# Sequence variation in a nanobody interface on a 3CxxC-type domain protein

## The target and its site

The target is a 3CxxC-type domain-containing protein from leotiomyceta, a large group of fungi; the sequence used may be a single domain of it.

Target sequence: MSPPKPKLHREPKSRTRPKSIPQDLDKSWSMYPALHDSVGRLLEEDDLSFTFFAIDEDEGSIKEYDTTIMGRFKCLNRACPSAGWTSKMIAITIRMYPEQQYNARVYHQRCKGCGSLSQPFPDDSYVQRIAYRLKKWSGVEMDQPSFTVRERERPHESTLCEGCKYGHCRLG

The binder is a nanobody, a single-domain antibody fragment that contacts its target mainly through three loops, CDR1 to CDR3.

Starting nanobody: QVQLVESGGGLVQPGRSLRLSCAASGYTRIIYLMAWYRQAPGKQRELVASIFASGITYYADSVKGRFTISRDNGKNTVYLQMNSLKPEDTAVYYCNVAGSDYWGQGTQVTVSS

A model of the two together, with the target as the first chain:
């Protein structure tokens, strides 16, 4: 009698960066100054104090270090049915500046379903990785064994990672 | 109480060398970052060089290749070897422990023909 209604077909949306334009709506990374208090608490355990450098300058850093953190993403494309995903390999670049200043770029990733960029919600590994690196650069003795390094547990999809596009994705 | 005592300044001709020393005392823990600042009359104090306990160093562009910072971690002492001095290096030189409001009296460096 009545034909069934066709199911809604969702076409994936692709948001590739055609050009590196910092003022586009497509952001390749974010900084998280609100997480500094947590980093600072870990640093205080070794009598170390840094301040967060809120200016995102490419030049002027003393040291840079590429590593990864964990967290989750939500797809920002409202037409995409994806609820989000968890990543154990979110690329970051930790930078140290003169006078004990630092910041970190946390790179965005693209949704597998639609290709739209998504900003991560870092978990506590952000705080742990940054505090560790700043302590190591400062000369704090780390009396634990080397980090337990495991082989990659999951393939990293470099084509969806903005850190890999900018040469900051550590292959591990 | 924390003390910082700078020494080694003086009056020298352009092109000569000086070596500054700074002893930090009154600290009960390792000092992770030690630095040299300078202040010329009418100017703001500026960072010249710094060194972490790890050995990582920083130099202001105006002194790179001419100045060398070093430290003795066992004695909380920092040094600044200043080669090829120029009149624009004339200033009072202060050492500082990063994150500290303590400043010593400084040591005057005057480079003049």
């Amino acid at each position: 009698m009545s034909p069934p209604k066709p199911k809604l077909h969702r076409e994936p949306k692709s948001r590739t960066r055609p050009k590196s334009i910092p003022q586009d709506l497509d952001k390749s990374w974010s900084m998280y100054p609100a997480l500094h208090d947590s980093v600072g608490r870990l640093l205080e355990e070794d009598d170390l104090s840094f301040t967060f450098f809120a200016i995102d300058e490419d030049e002027g850093s003393i040291k840079e270090y590429d590593t990864t953190i964990m967290g989750r993403f939500k797809c920002l494309n409202r037409a995409c049915p994806s609820a989000g995903w968890t990543s154990k390999m979110i690329a970051i670049t930790i930078r140290m500046y003169p006078e004990q200043q630092y910041n970190a770029r946390v790179y965005h990733q693209r949704c597998k379903g639609c290709g739209s960029l998504s900003q991560p919600f870092p978990d506590d590994s952000y705080v742990q990785r940054i505090a560790y690196r700043l302590k190591k650069w400062s000369g704090v003795e780390m009396d634990q064994p080397s980090f337990t390094v495991r082989e990659r547990e999951r393939p990293h999809e470099s084509t969806l990672c903005e850190g890999c596009k900018y040469g900051h994705c550590r292959l591990g | 109480q924390v003390q910082l005592v700078e020494s080694g300044g003086g009056l020298v001709q352009p092109g000569r060398s000086l070596r500054l020393s700074c002893a930090a005392s009154g600290y009960t823990r390792i000092i992770y970052l030690m630095a040299w600042y300078r202040q010329a009359p009418g100017k703001q104090r500026e960072l010249v060089a710094s060194i972490f306990a790890s050995g990582i160093t920083y130099y202001a562009d105006s002194v790179k290749g001419r100045f060398t910072i070093s430290r003795d971690n066992g004695k909380n002492t920092v040094y600044l070897q200043m080669n090829s001095l120029k009149p624009e290096d004339t200033a009072v030189y202060y050492c500082n422990v990063a994150g500290s409001d303590y400043w010593g009296q400084g040591t005057q460096v005057t480079v003049s023909s």

Residues are numbered sequentially along each chain, not by an antibody scheme. Both the structures and the effects described here are computed from predicted complexes and their interfaces; nothing has been measured.

The site combines a greasy strand surface (target Ile62, Met96, Pro98, with Phe50 beside it), an acidic and polar edge (target Asp47, Glu99, Gln100) and a helix end running from Lys136 to Val140. In the starting model, CDR1 places Arg29 on target Asp47, Tyr32 on the stretch from Ser138 to Val140, and Leu33 on Gln100. CDR2 supplies most of the remaining contact, through Phe52, Ala53, Ser54, Ile56 and Tyr58. Framework residues Tyr37 and Leu47 meet target Glu99, and CDR3 adds only Ala98, against Gln100.

Each variant below is compared with the baseline, the best design up to that point.

## 1. Lysine in place of Arg29

This variant carries one substitution in CDR1, lysine in place of Arg29, and predicted affinity rises. Arg29 packs against target Asp47 and forms a salt bridge with it; Lys29 keeps the packing, but the model no longer shows the salt bridge. Both side chains are positively charged and suit an acidic neighbour, yet the contacts do not explain the gain. Lys29 enters the baseline.

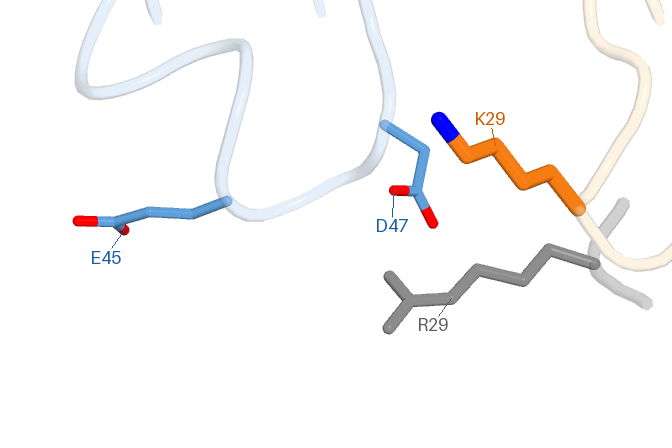
Close-up of lysine (orange) in place of Arg29 (gray), with target residues Glu45 and Asp47 in blue. Throughout, dashed lines are the polar contacts of just the one model drawn; a bond that most other predictions lack is treated as absent in the text.

## 2. Arginine in place of Lys29, proline in place of Gly99 and Ser100

Here arginine returns in place of Lys29, while proline replaces both Gly99 and Ser100 in CDR3. Predicted affinity falls steeply, and the baseline stands. Beforehand, Lys29 lies on target Asp47, Gly99 only grazes Gln100, and Ser100 has no lasting contact. Afterwards the model finds no dependable placement for the binder. Arg29 is accommodated in the starting design, so the trouble may lie in the combination; these contacts cannot assign it to one residue.

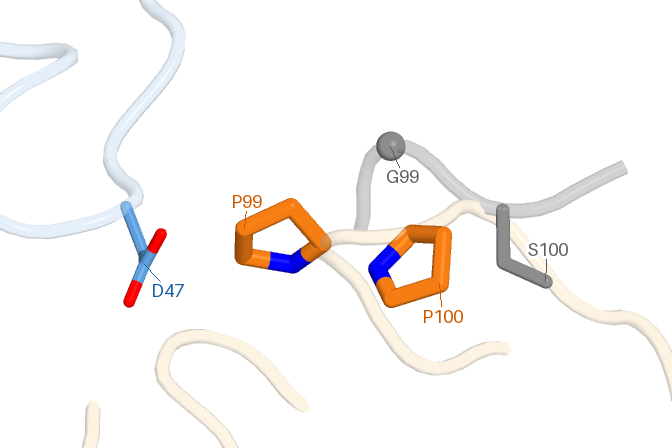
Close-up of proline in place of Gly99 and Ser100, with the variant laid onto the earlier design's pose near target Asp47.

## 3. Serine in place of Lys29, tryptophan in place of Tyr32, phenylalanine in place of Leu33

Three neighbouring CDR1 residues change together: serine in place of Lys29, tryptophan in place of Tyr32 and phenylalanine in place of Leu33. The predicted loss of affinity is large, so the baseline is kept. It holds Lys29 on target Asp47, Tyr32 across Leu48, Ser138, Gly139 and Val140, and Leu33 on Gln100. None of these contacts can be relied on in the variant. One plausible factor is the loss of positive charge opposite Asp47, but the three effects cannot be separated.

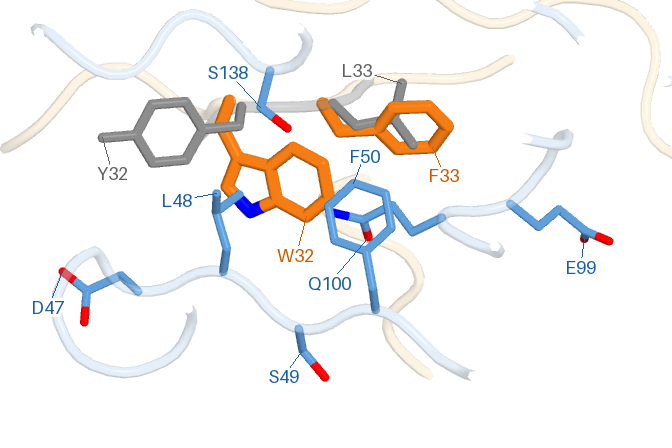
Close-up of tryptophan in place of Tyr32 and phenylalanine in place of Leu33, laid onto the earlier design's pose, with target residues including Leu48, Gln100 and Ser138.

## 4. Tryptophan in place of Phe52

With tryptophan in place of Phe52 in CDR2, predicted affinity holds about level, and the baseline keeps its phenylalanine. Both side chains cover the same target residues: Phe50, Met96, Gln100 and Ser138. Elsewhere, binder Tyr32 gains a hydrogen bond to the backbone of target Asp46, and Ile56 reaches Met96. The likeliest reason for the small effect is that one large aromatic group replaces another.

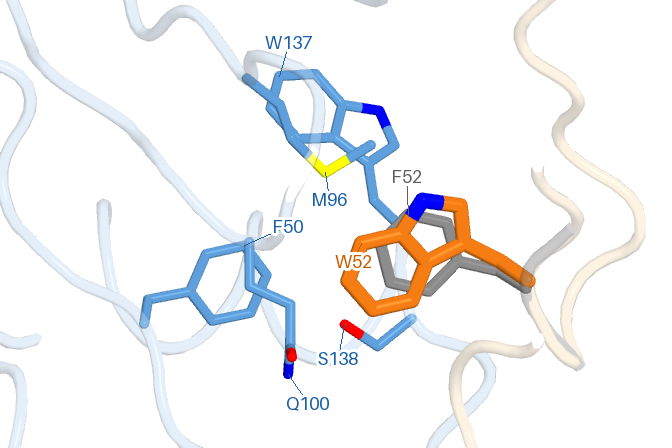
Close-up of tryptophan in place of Phe52, with target residues Phe50, Met96, Gln100, Trp137 and Ser138.

## 5. Phenylalanine in place of Tyr32, methionine in place of Tyr58

This variant exchanges two tyrosines, with phenylalanine in place of Tyr32 in CDR1 and methionine in place of Tyr58 in CDR2. Predicted affinity drops sharply, leaving the baseline unchanged. Tyr32 covers target Leu48 and Ser138 to Val140, while Tyr58 rests on Ile62 and Pro98. The variant has no trustworthy pose in which to compare them. Both substitutions remove a polar hydroxyl, which may contribute, though the pair does not show which position matters more.

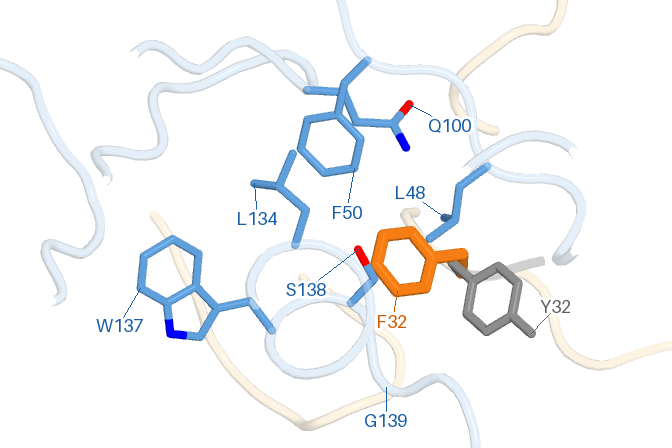
Close-up of phenylalanine in place of Tyr32, laid onto the earlier design's pose, with target residues including Leu48, Ser138 and Gly139.

## 6. Asparagine in place of Ala98, proline in place of Gly99

In CDR3, asparagine takes the place of Ala98 and proline that of Gly99. Predicted affinity rises, and both substitutions join the baseline. Residue 98 touches target Gln100 only lightly before and after. Residue 99 changes more: glycine grazes Gln100, whereas Pro99 packs against both Glu99 and Gln100. The added nonpolar surface of proline may help, but the two substitutions are not tested apart.

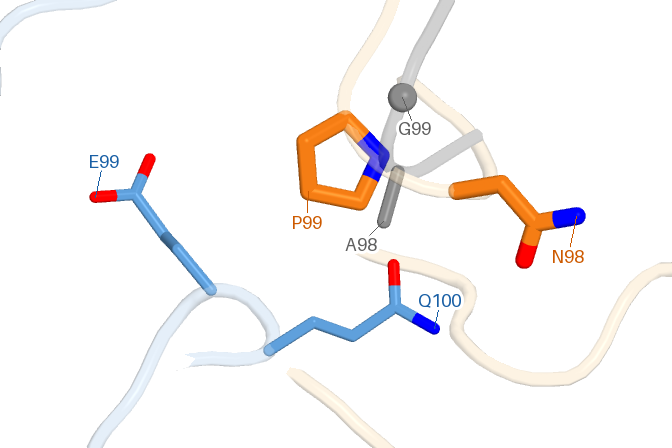
Close-up of proline in place of Gly99 and asparagine in place of Ala98, with the old binder laid onto the new pose beside target Glu99 and Gln100.

## 7. Tyrosine in place of Phe52, tryptophan in place of Asp101

Tyrosine replaces Phe52 in CDR2, and tryptophan replaces Asp101 in CDR3. Predicted affinity is essentially unchanged, so neither is carried forward. Tyr52 stays on target Phe50, Met96, Gln100 and Ser138, just as Phe52 does, and residue 101 makes no lasting contact in either form. An aromatic ring at position 52 appears to be enough to preserve this packing.

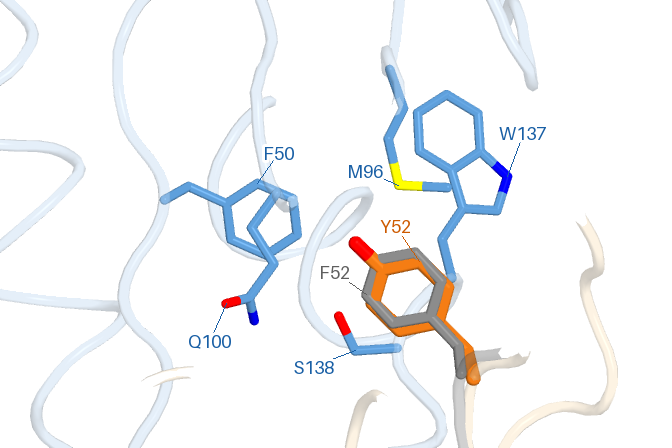
Close-up of tyrosine in place of Phe52, with target residues Phe50, Met96, Gln100, Trp137 and Ser138.

## 8. Aspartate in place of Asn98

Aspartate in place of Asn98 is a single CDR3 substitution, and it sends predicted affinity down steeply. The baseline retains asparagine. Locally the contacts look richer, since Asp98 both packs on target Gln100 and hydrogen-bonds to it, where Asn98 merely brushes it. However, binder Tyr37 loses its packing on target Glu99. A new negative charge near that acidic residue is a possible cause.

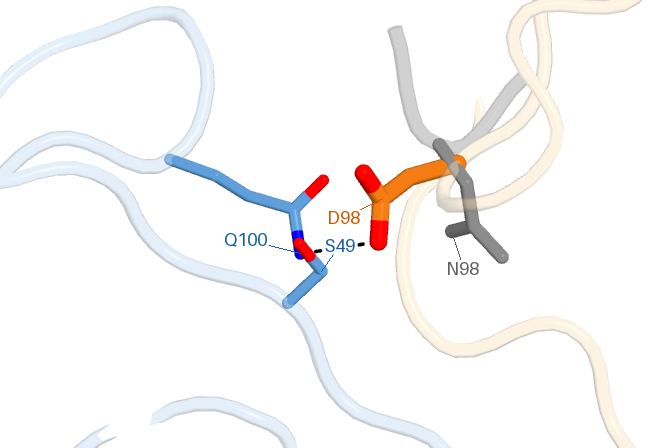
Close-up of aspartate in place of Asn98, with target residues Ser49 and Gln100.

## 9. Glutamine in place of Ser54

Glutamine in place of Ser54, in CDR2, brings a large fall in predicted affinity, and the baseline remains. The Ser54 side chain hydrogen-bonds to the backbone of target Trp137, while its own backbone bonds to that of Ser138. With Gln54, no reliable arrangement of the complex emerges. Glutamine is also polar, so its greater size is the more likely difficulty.

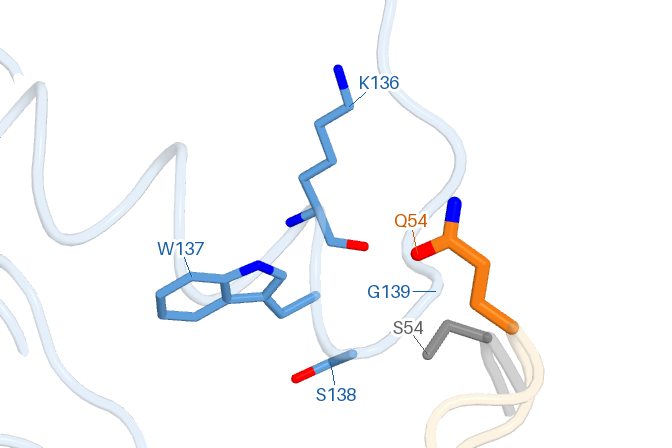
Close-up of glutamine in place of Ser54, with target residues Lys136, Trp137, Ser138 and Gly139.

## 10. Lysine in place of Leu33

Lysine in place of Leu33, in CDR1, lowers predicted affinity plainly, though less drastically than several earlier variants; the baseline is retained. Leu33 packs on target Glu99 and Gln100, whereas Lys33 keeps only Gln100. Binder Asn98 gains a hydrogen bond to Gln100, but Tyr32 leaves Ser138 and the backbone bond from Ser54 to Ser138 disappears. A charged side chain probably replaces leucine's nonpolar packing poorly.

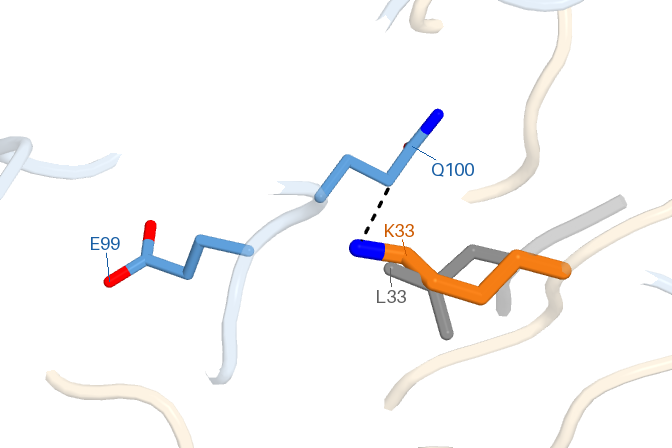
Close-up of lysine in place of Leu33, with target residues Glu99 and Gln100.

## 11. Glutamine in place of Phe52, histidine in place of Ala53, methionine in place of Tyr58

Three CDR2 residues change: glutamine in place of Phe52, histidine in place of Ala53 and methionine in place of Tyr58. Predicted affinity falls heavily, and the baseline stays put. Phe52 covers target Phe50, Met96, Gln100 and Ser138; Ala53 lightly touches Ser138 and Gly139; Tyr58 sits on Ile62 and Pro98. The variant offers no secure pose. Losing aromatic groups at both 52 and 58 may weaken the greasy contact, but no single substitution can be held responsible.

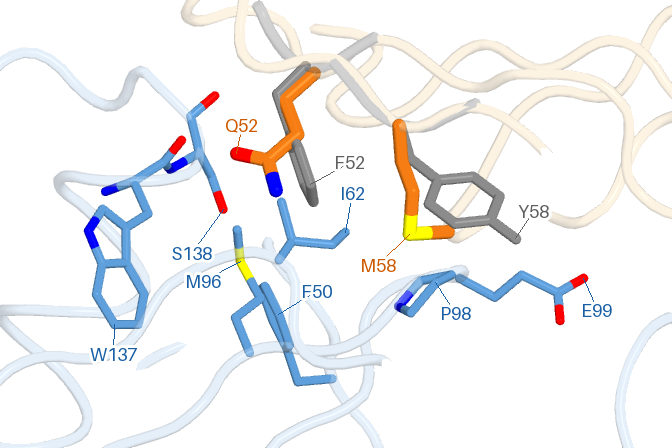
Close-up of glutamine in place of Phe52 and methionine in place of Tyr58, laid onto the earlier design's pose, with target residues including Phe50, Ile62, Met96 and Pro98.

## 12. Threonine in place of Ile30, tryptophan in place of Phe52, proline in place of Ser100

This variant combines threonine in place of Ile30, tryptophan in place of Phe52 and proline in place of Ser100. Predicted affinity rises, and all three enter the baseline. Residues 30 and 100 have no lasting target contact before or after, and Trp52 covers the same four residues as Phe52. The visible gain is at binder Asn98, which now packs on target Gln100 and hydrogen-bonds to it. That may help, but its origin among the three substitutions is unresolved.

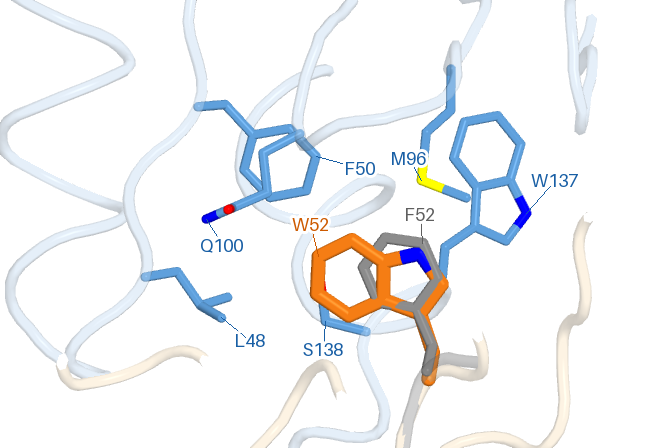
Close-up of tryptophan in place of Phe52, with target residues Leu48, Phe50, Met96, Gln100, Trp137 and Ser138.

## 13. Lysine in place of Ser54, leucine in place of Tyr58

Lysine replaces Ser54 and leucine replaces Tyr58, both in CDR2. The predicted decline in affinity is large, and the baseline is unaltered. Ser54 hydrogen-bonds to the backbone of target Trp137, and Tyr58 lies on Ile62 and Pro98; neither contact survives in a dependable model. Lysine is much larger than serine, which may disturb the close approach, although the change at Tyr58 could contribute equally.

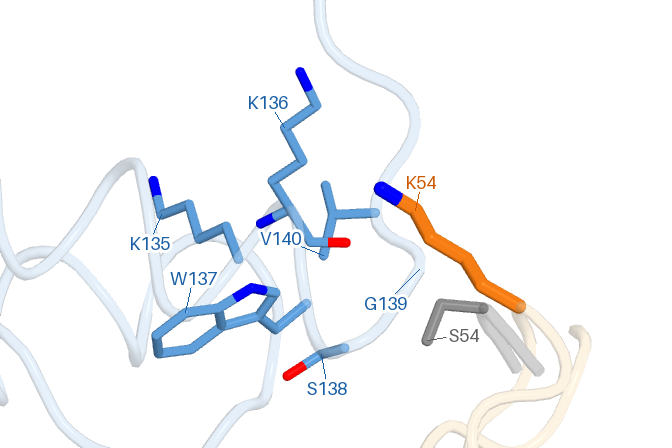
Close-up of lysine in place of Ser54, laid onto the earlier design's pose, with target residues including Lys136, Trp137 and Ser138.

## 14. Lysine in place of Tyr32, valine in place of Leu33

In CDR1, lysine takes the place of Tyr32 and valine that of Leu33. Predicted affinity falls steeply, and the baseline persists. The binder also adopts a different pose: Lys32 forms salt bridges with target Asp58 and Glu64 instead of covering Leu48 and Ser138 to Val140, and Val33 skims Ser61 and Ile62 instead of packing on Gln100. The new positive charge probably favours these acidic partners, at the expense of the original contacts.

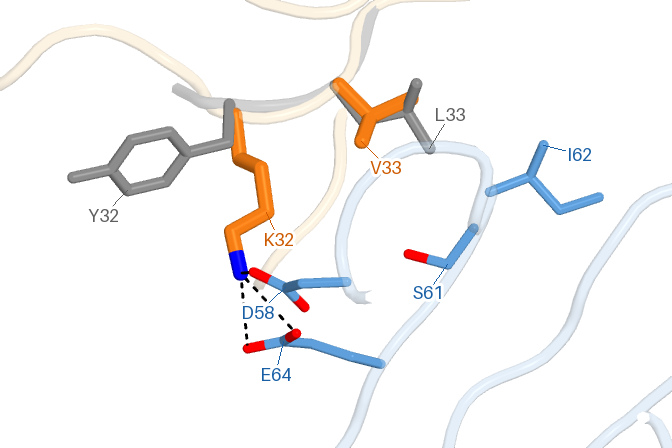
Close-up of lysine in place of Tyr32 and valine in place of Leu33, with the old binder laid onto the new pose near target Asp58, Ser61, Ile62 and Glu64.

## 15. Proline in place of Trp52, glycine in place of Ala53, asparagine in place of Tyr58

Proline replaces Trp52, glycine replaces Ala53 and asparagine replaces Tyr58, all within CDR2. Predicted affinity drops severely, so the baseline holds. There, Trp52 covers target Phe50, Met96, Gln100 and Ser138, Ala53 shares a backbone hydrogen bond with Ser138, and Tyr58 packs on Ile62 and Pro98. No convincing pose remains. The loss of two aromatic side chains is a likely contributor, though the individual shares are unknown.

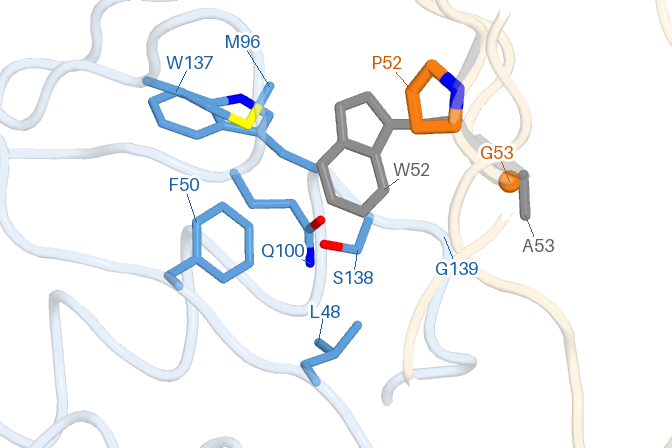
Close-up of proline in place of Trp52 and glycine in place of Ala53, laid onto the earlier design's pose, with target residues including Phe50, Met96 and Ser138.

## 16. Phenylalanine in place of Tyr58, tyrosine in place of Asn98

Phenylalanine replaces Tyr58 in CDR2, and tyrosine replaces Asn98 in CDR3. Predicted affinity falls far below the baseline, which is kept. Phe58 still packs on target Ile62 and Pro98. Tyr98 stays on Gln100 but trades its hydrogen bond there for one to the backbone of Ser49. Meanwhile Lys29 loses Asp47, Tyr32 loses Ser138, and the backbone bond from Ala53 to Ser138 vanishes. The bulk of Tyr98 may displace its neighbours, but the paired change leaves this uncertain.

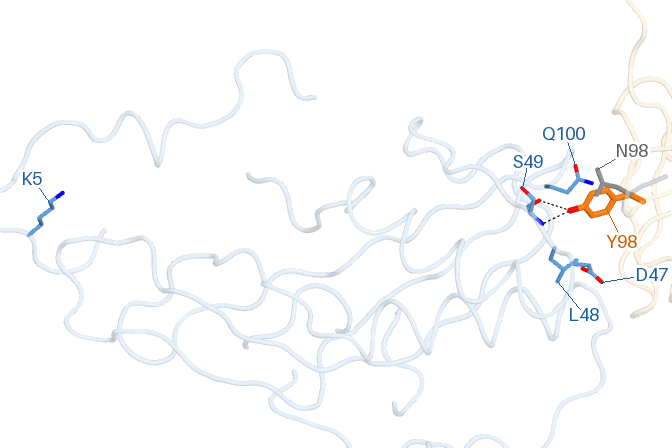
Close-up of tyrosine in place of Asn98, with target residues Lys5, Asp47, Leu48, Ser49 and Gln100.

## The final design

The best design overall is the one from the twelfth variant. It differs from the start by Lys29, Thr30, Trp52, Asn98, Pro99 and Pro100, and its predicted affinity is far higher.

Final nanobody: QVQLVESGGGLVQPGRSLRLSCAASGYTKTIYLMAWYRQAPGKQRELVASIWASGITYYADSVKGRFTISRDNGKNTVYLQMNSLKPEDTAVYYCNVNPPDYWGQGTQVTVSS

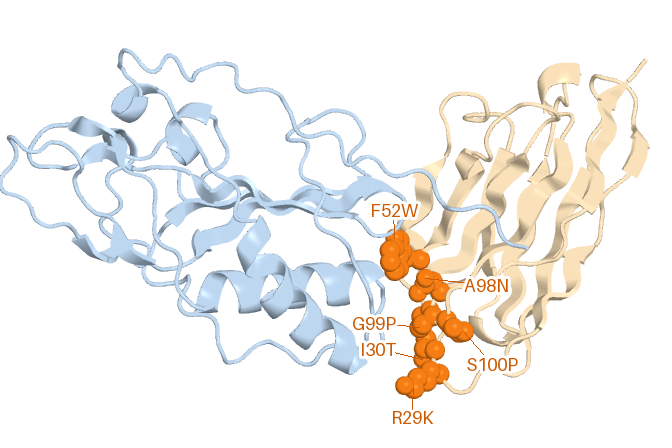
The whole final complex, with the target in pale blue, the binder in pale orange and the side chains that differ from the start as orange spheres.

## What this target wants from a binder

The predictions favour a positive side chain at binder position 29, facing target Asp47; in the final model Lys29 both packs there and forms a salt bridge. Position 32 favours tyrosine, which covers Leu48 and the helix end, although only the lysine variant gives a readable alternative pose. Position 33 favours leucine against Gln100, and lysine there is unfavourable on its own.

In CDR2, position 52 wants a large aromatic side chain over Phe50 and Met96: phenylalanine, tyrosine and tryptophan all keep that packing. Position 54 favours small, polar serine beside Trp137 and Ser138, since glutamine alone is costly. Tyrosine is the safest choice at 58, over Ile62 and Pro98, but every replacement there is tested alongside others.

In CDR3, asparagine at 98 suits Gln100, while aspartate is best avoided near Glu99, and tyrosine is doubtful. Proline at 99 and 100 appears in the best design, yet its benefit is never isolated, and the contacts of Pro99 shift between models. Overall, the predictions favour a positive charge at the acidic edge, aromatic cover over the greasy strands and a compact polar fit at the helix end.